# Shaping a minibinder's interface with CmtR

The target was the HTH-type transcriptional regulator CmtR from Actinomycetes.

Target sequence: MLTLAADIEVLARFGRALADPIRCRILLTLREAPAYPADLAEALQISRTRLSNHLACLRDCGLVVTVPDGRRSRYELADERLGHALDDLRAAVVAVDADRTCPDADEKECC

Starting binder sequence: HLSKKEQLALINAEQATTNQQLNAKAAALRRRVRQASRAGDQKKFRKTIATLLKVIVRQIAANAEFEAQKRAVRAQQ

A model of the two together, with the target as the first chain:
């Protein structure tokens, strides 16, 4: 059972991961299907280097895992419950104006 | 000219049709992924995962576009 302090840290880590739209797209995509990095980069139309940095961040935060496949690896969500949390978060968010602005998060603070 | 309510209803209907089609395609591809996994067919597994991924990304992008269209309609005077 997590303590209150541990709960706060876990929630903050999850929030920092979600502060980037690309990481949100990655998580929502992995919610639905595992992905090899080359295919994911192509599908999301971002550079392999930028994708690699985001995946490393998500992996270091414990939100995604790698599954070896010979010389390749694919990414998956670390836990089915993360998928449910993303679903619940989307369902709880009322219509949000796309132009709504929050103060910028520190880009250096990835998990 | 269509009212806001009528415009939103048309967008919602198109969105539902699009999701129905892509959900069905994704479900079929997921079954094929499971079949390839059980058969140990790594080449088919990887190819089918790549195809499924494209369908998923397309669906996410389509829904984001539909939501943007609805926001624009709501913002009309």

None of these binders was made or assayed, and all structures and binding effects were computed predictions.

## Along the binder's second helix

The first mutant, F45H, was expected to be a weaker binder than the starting design, which remained the incumbent. The edit put a smaller, more polar ring in helix 2. Neither version could be placed reliably on the target, so no contact explained the difference.

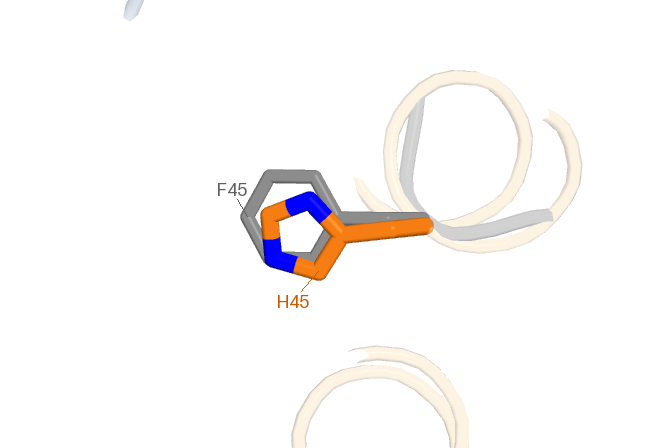
F45H, with the old binder laid onto the new pose, the old side chain gray and the new one orange; target residues, blue in close-ups, are too distant to appear here. Each close-up shows one of several predicted models, with close polar atoms joined by dashes; some don't hold up in repeat predictions, and the text doesn't count them.

R46E was also predicted to weaken binding and was dropped. It reversed the charge at the next position of helix 2, but the binding arrangement remained too uncertain to suggest a reason.

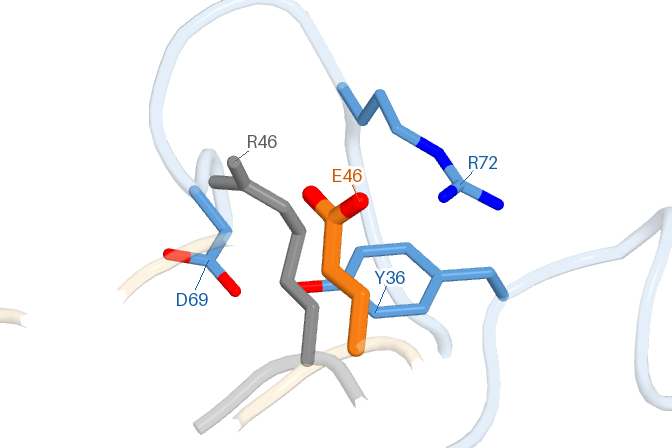
R46E, with the target's Tyr36, Asp69 and Arg72.

Farther along that helix, I60M gave another binder expected to be weaker than the start. Flexible methionine replaced branched isoleucine, again without a trustworthy complex to interpret. The binder kept Ile60.

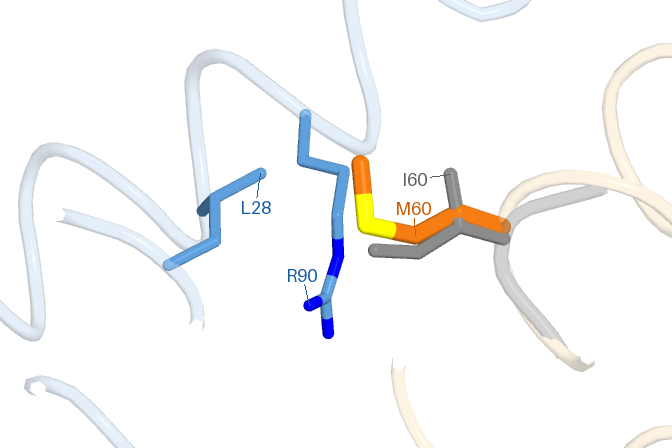
I60M, with the old binder laid onto the new pose and the target's Leu28 and Arg90 drawn.

## Binder positions 26 and 61

With A26K, in helix 1, the design was expected to be a stronger binder, and it became the incumbent. Where the alanine version had no dependable placement, the binder's Lys26 formed a salt bridge with the target's Glu32. A long, positive side chain reaching this carboxylate plausibly helped settle the binder in one orientation.

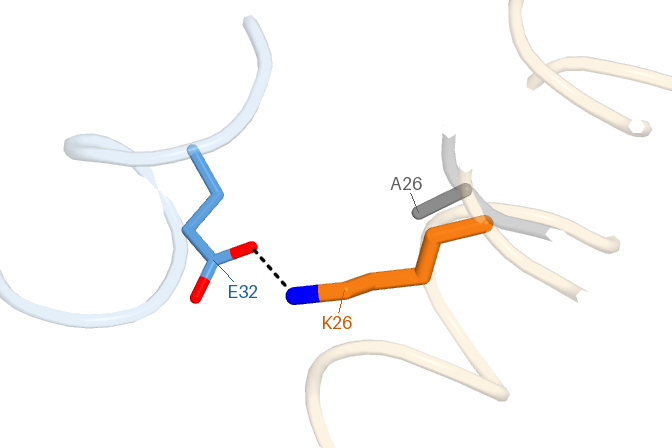
A26K, with the target's Glu32.

Adding A61D produced what was expected to be a far stronger binder, and this edit was carried forward too. Ala61, in binder helix 2, had made no lasting contact, whereas Asp61 formed a salt bridge with the target's Arg25. The gain probably came from giving that arginine an oppositely charged partner.

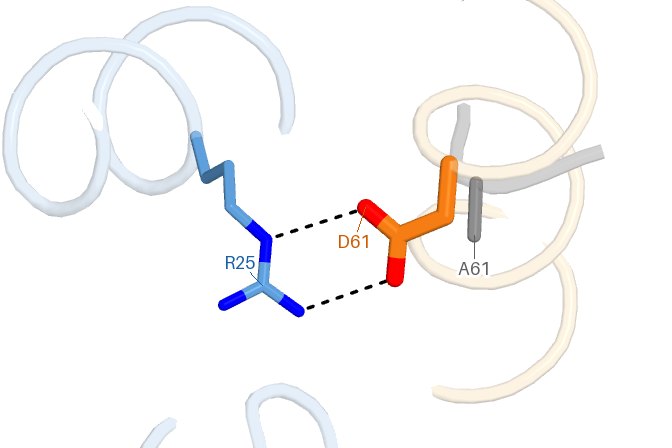
A61D, with the target's Arg25.

## The middle of helix 2 and its neighbours

The mutant Q15M/R46D/I49L was expected to be a stronger binder and took over as the incumbent, with all three edits retained. Binder position 15, in helix 1, had no persistent contact before or after. The binder's Arg46 had rested against the target's Tyr36 and Arg72 and paired with its Asp39, but this held its positive charge close to that of Arg72. Asp46 traded those contacts for a salt bridge with Arg72. The binder's Leu49 also settled against Tyr36, which Ile49 had not steadily reached. Either relief of repulsion or the new packing could have helped, but their effects could not be separated.

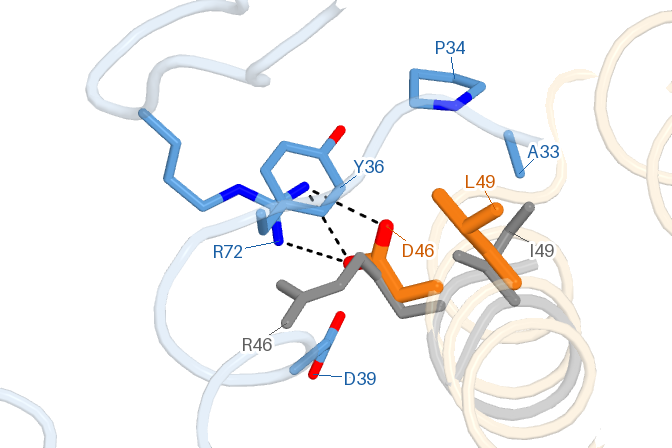
R46D and I49L, with target residues including Tyr36, Asp39 and Arg72.

I56S was expected to make a far weaker binder and was rejected. The binder's Ile56 had lain against the target's Thr29 and Glu32, and the small, polar serine reached only Glu32. Elsewhere, the binder's Arg30 lost its hydrogen bond to the Glu32 backbone, and its Leu49 left the target's Tyr36. This suggested that isoleucine's nonpolar bulk helped seat the surrounding interface.

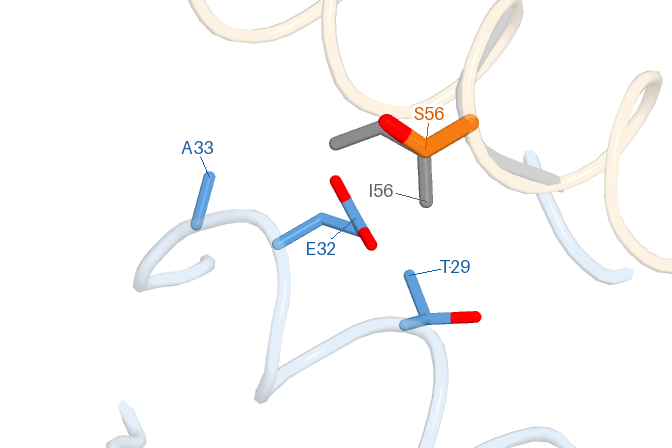
I56S, with the target's Thr29, Glu32 and Ala33.

For L49I/A50I/L53V, the prediction was again a much weaker binder, and the incumbent stood. The binder's Ile49 still met the target's Tyr36, while Ile50 kept alanine's contact with the target's Asp39 and extended to its Glu42. However, the binder's Leu53 had sat against the target's Ala35 and Asp39, and the shorter Val53 only grazed these and the nearby Thr29, Leu40 and Ala43. Looser packing was a plausible cause, although all three new residues were also beta-branched, which generally suits helices less well. No single edit could be blamed.

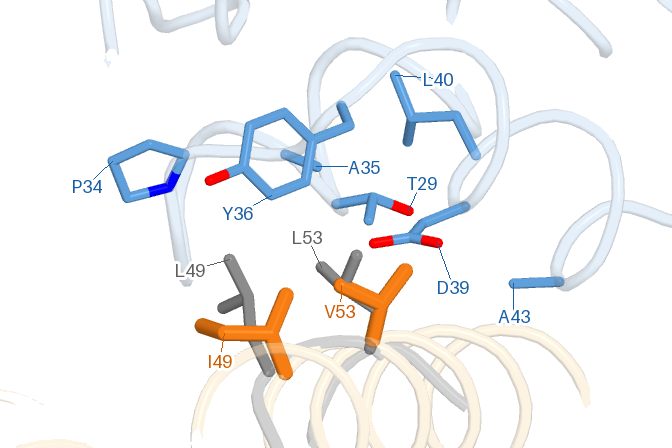
L53V and L49I, with target residues including Ala35, Tyr36 and Asp39.

I56R was likewise expected to be far weaker as a binder and was discarded. Isoleucine had fitted against the target's Thr29 and Glu32, but with arginine the binder could no longer be positioned reliably. Although a nearby glutamate might seem to invite a positive charge, this spot apparently needed a compact, nonpolar group.

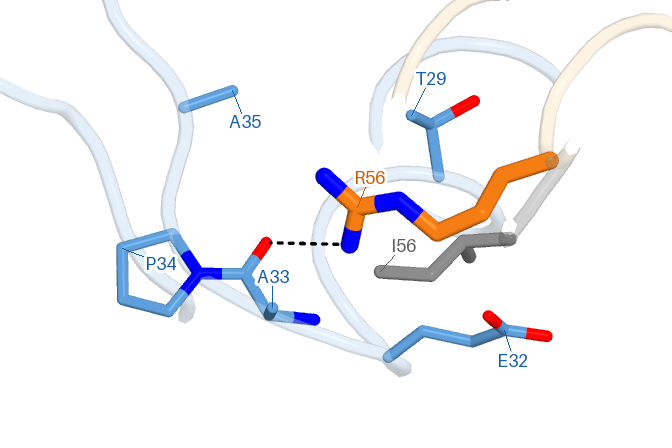
I56R, with target residues including Thr29, Glu32 and Ala33.

L49M left predicted binding about the same, so Leu49 stayed. Methionine leaned on the target's Pro34 instead of its Tyr36, and the binder's Ala50 lost contact with the target's Asp39. The target loop holding Pro34 and Tyr36 seemed to offer alternative resting places of similar value.

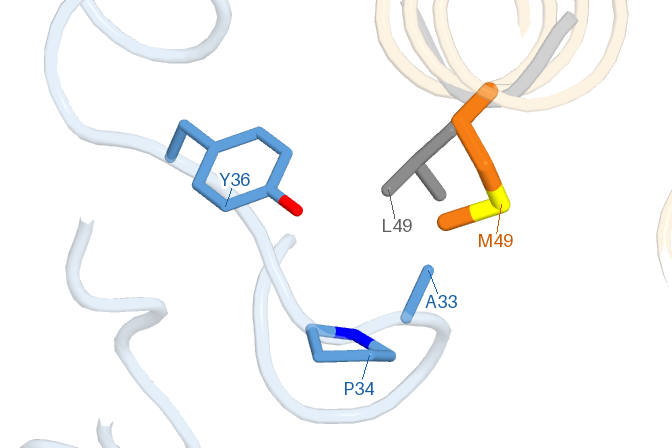
L49M, with the target's Ala33, Pro34 and Tyr36.

A50K/L53M/D61Y was expected to be a far weaker binder than the incumbent and was not kept. The binder's Lys50 preserved contact with the target's Asp39 and added a salt bridge to its Glu42. Met53 retained leucine's contact with the target's Ala35, but exchanged Asp39 for Thr29, Ala33 and Leu40. The binder's Tyr61 lay against the target's Arg25 without aspartate's salt bridge, and its Lys54 parted from the target's Ala43. Given the large predicted gain from A61D alone, losing that charge pair was a likely contributor, though the edits were not separated here.

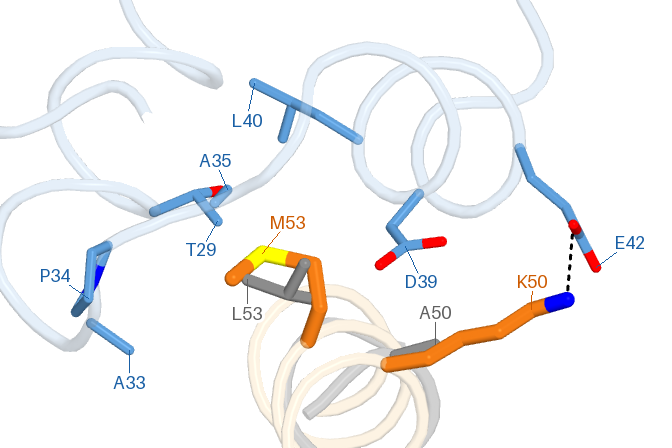
L53M and A50K, with target residues including Thr29, Ala35, Asp39 and Glu42.

## Where the binder's helices meet

After K43E, the binder was expected to be about as strong as before, and the incumbent was unchanged. Neither lysine nor glutamate at this position early in helix 2 engaged the target consistently, which probably explained why reversing the charge mattered little.

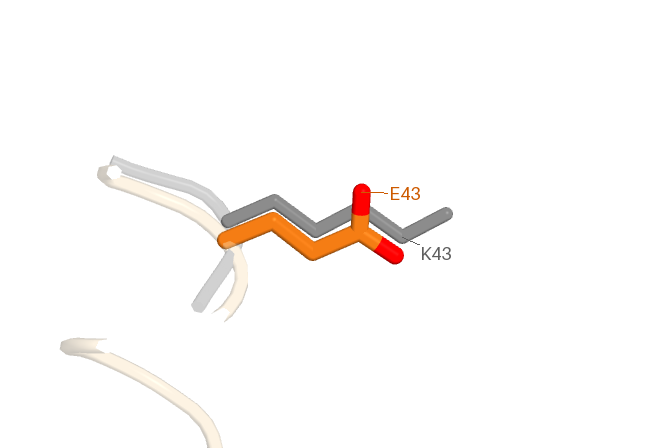
K43E, with no target residue near enough to be drawn.

Q35E/D46E/I60M also came out about level in predicted binding and was not adopted. Binder position 35, in helix 1, had no stable contact in either form. The binder's Glu46 kept the salt bridge to the target's Arg72 and added packing against that residue and Tyr36, but approached the like charge of the target's Asp69. The binder's Gln42 gained hydrogen bonds to Tyr36 and Asp69. Meanwhile, Met60 touched the target's Arg25 and Leu28, where Ile60 had touched Leu28 and Thr29, and the binder's Val57 also lost Thr29. Gains and losses may have cancelled.

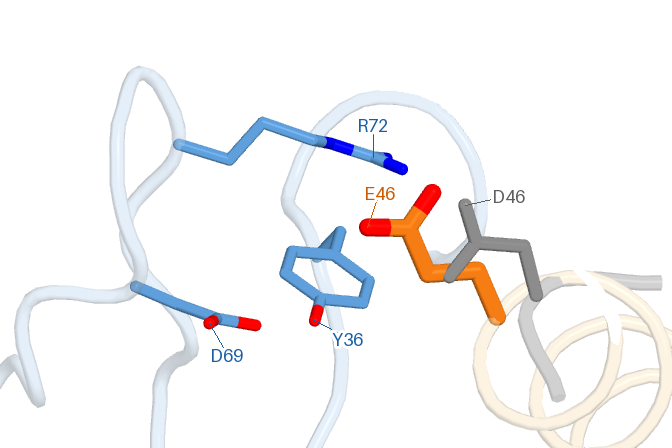
D46E, with the target's Tyr36, Asp69 and Arg72.

## Facing the target's Thr29

I56Q was expected to yield a much weaker binder, so Ile56 remained. Glutamine still contacted the target's Thr29 and Glu32 and added a hydrogen bond to the backbone of its Leu28, while the binder's Leu52 gained contact with Glu32. Yet the binder's Arg30 lost its hydrogen bond to the Glu32 backbone, and its Leu53 slipped off the target's Asp39. Together with the serine and arginine results, this pointed to a preference for nonpolar character. A new hydrogen bond may not repay the cost of taking a polar group out of water.

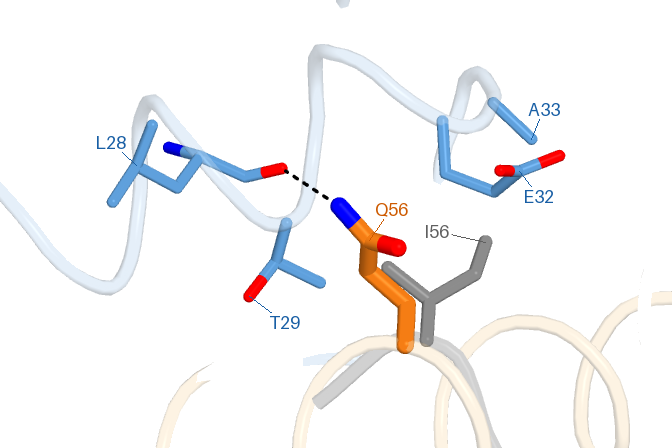
I56Q, with the target's Leu28, Thr29, Glu32 and Ala33.

Next door, V57M was predicted to weaken binding greatly and was set aside. Methionine met the same target residues as valine: Thr29, Ala43 and Leu44. However, the binder's Lys54 lost contact with Ala43, and its Ile60 with Thr29. The longer side chain may have overfilled a space suited to valine and pushed its neighbours away.

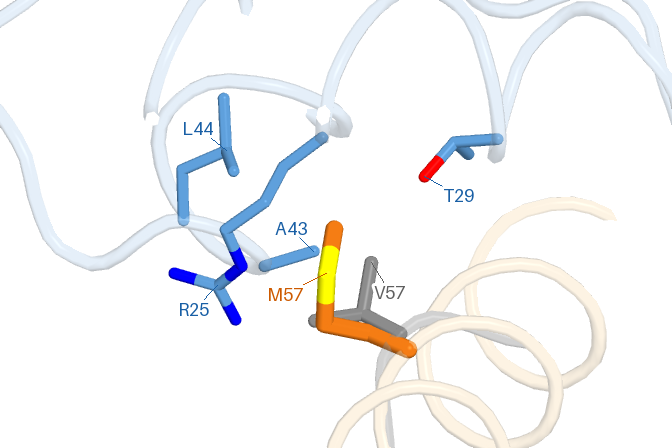
V57M, with the target's Arg25, Thr29, Ala43 and Leu44.

## The target's Pro34 loop and the binder's periphery

The L49H mutant was expected to be neither a clearly stronger nor a clearly weaker binder, and the incumbent held. Histidine replaced leucine's packing against the target's Tyr36 with a hydrogen bond to the backbone of its Pro34. As with methionine, one interaction with this loop appeared able to stand in for another.

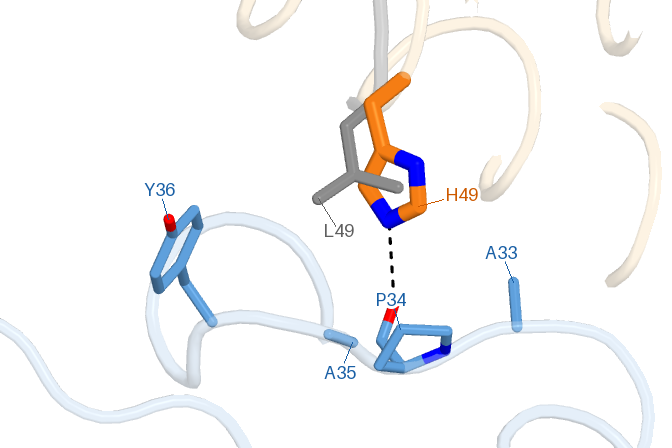
L49H, with the target's Ala33, Pro34, Ala35 and Tyr36.

R74E gave a binder of roughly unchanged predicted strength and was not carried forward. Near the binder's C terminus, neither arginine nor glutamate held a steady target contact, so the charge there probably had little influence.

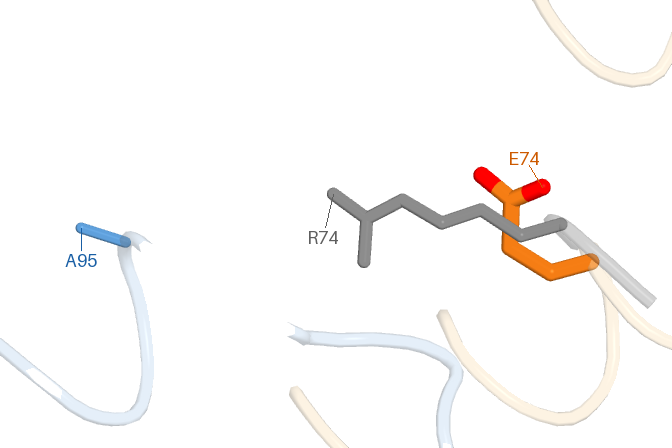
R74E, with the target's Ala95.

## The interface as a whole

The best design carried Q15M/A26K/R46D/I49L/A61D. It was expected to be a far stronger binder than the start, and its interface was modelled with confidence.

Best binder sequence: HLSKKEQLALINAEMATTNQQLNAKKAALRRRVRQASRAGDQKKFDKTLATLLKVIVRQIDANAEFEAQKRAVRAQQ

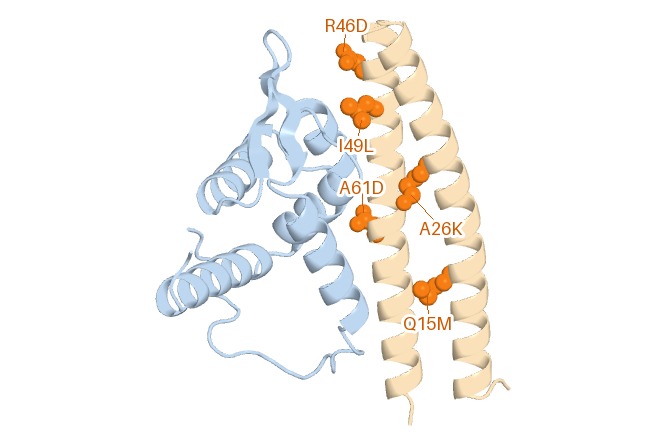
The whole final complex, with the target pale blue, the binder pale orange and the side chains that differ from the start as orange spheres.

Against CmtR, the predictions favored a closely fitted nonpolar strip on binder helix 2. Ile56 lay against the target's Thr29 and Glu32, and Val57 against its Thr29, Ala43 and Leu44. Single edits argued for compact, branched, nonpolar side chains at both positions. The strip continued with Leu53 on the target's Ala35 and Asp39, Ala50 on its Asp39, and Ile60 on its Leu28 and Thr29, though the requirements there were less clearly resolved. Binder position 49 accepted leucine, methionine or histidine.

Around this strip, the predictions favored complementary charges, most clearly a positive Lys26 for the target's Glu32 and a negative Asp61 for its Arg25. An acidic residue at binder position 46 paired with the target's Arg72, although its benefit was never isolated and glutamate there worsened the starting design. The binder's Arg30 held both the side chain and backbone of Glu32, and its Lys54 paired with the target's Glu42.

The predictions argued against polar or charged residues at binder position 56 and extra length at 57. Less certainly, they also argued against shortening Leu53 or giving up the negative charge at 61.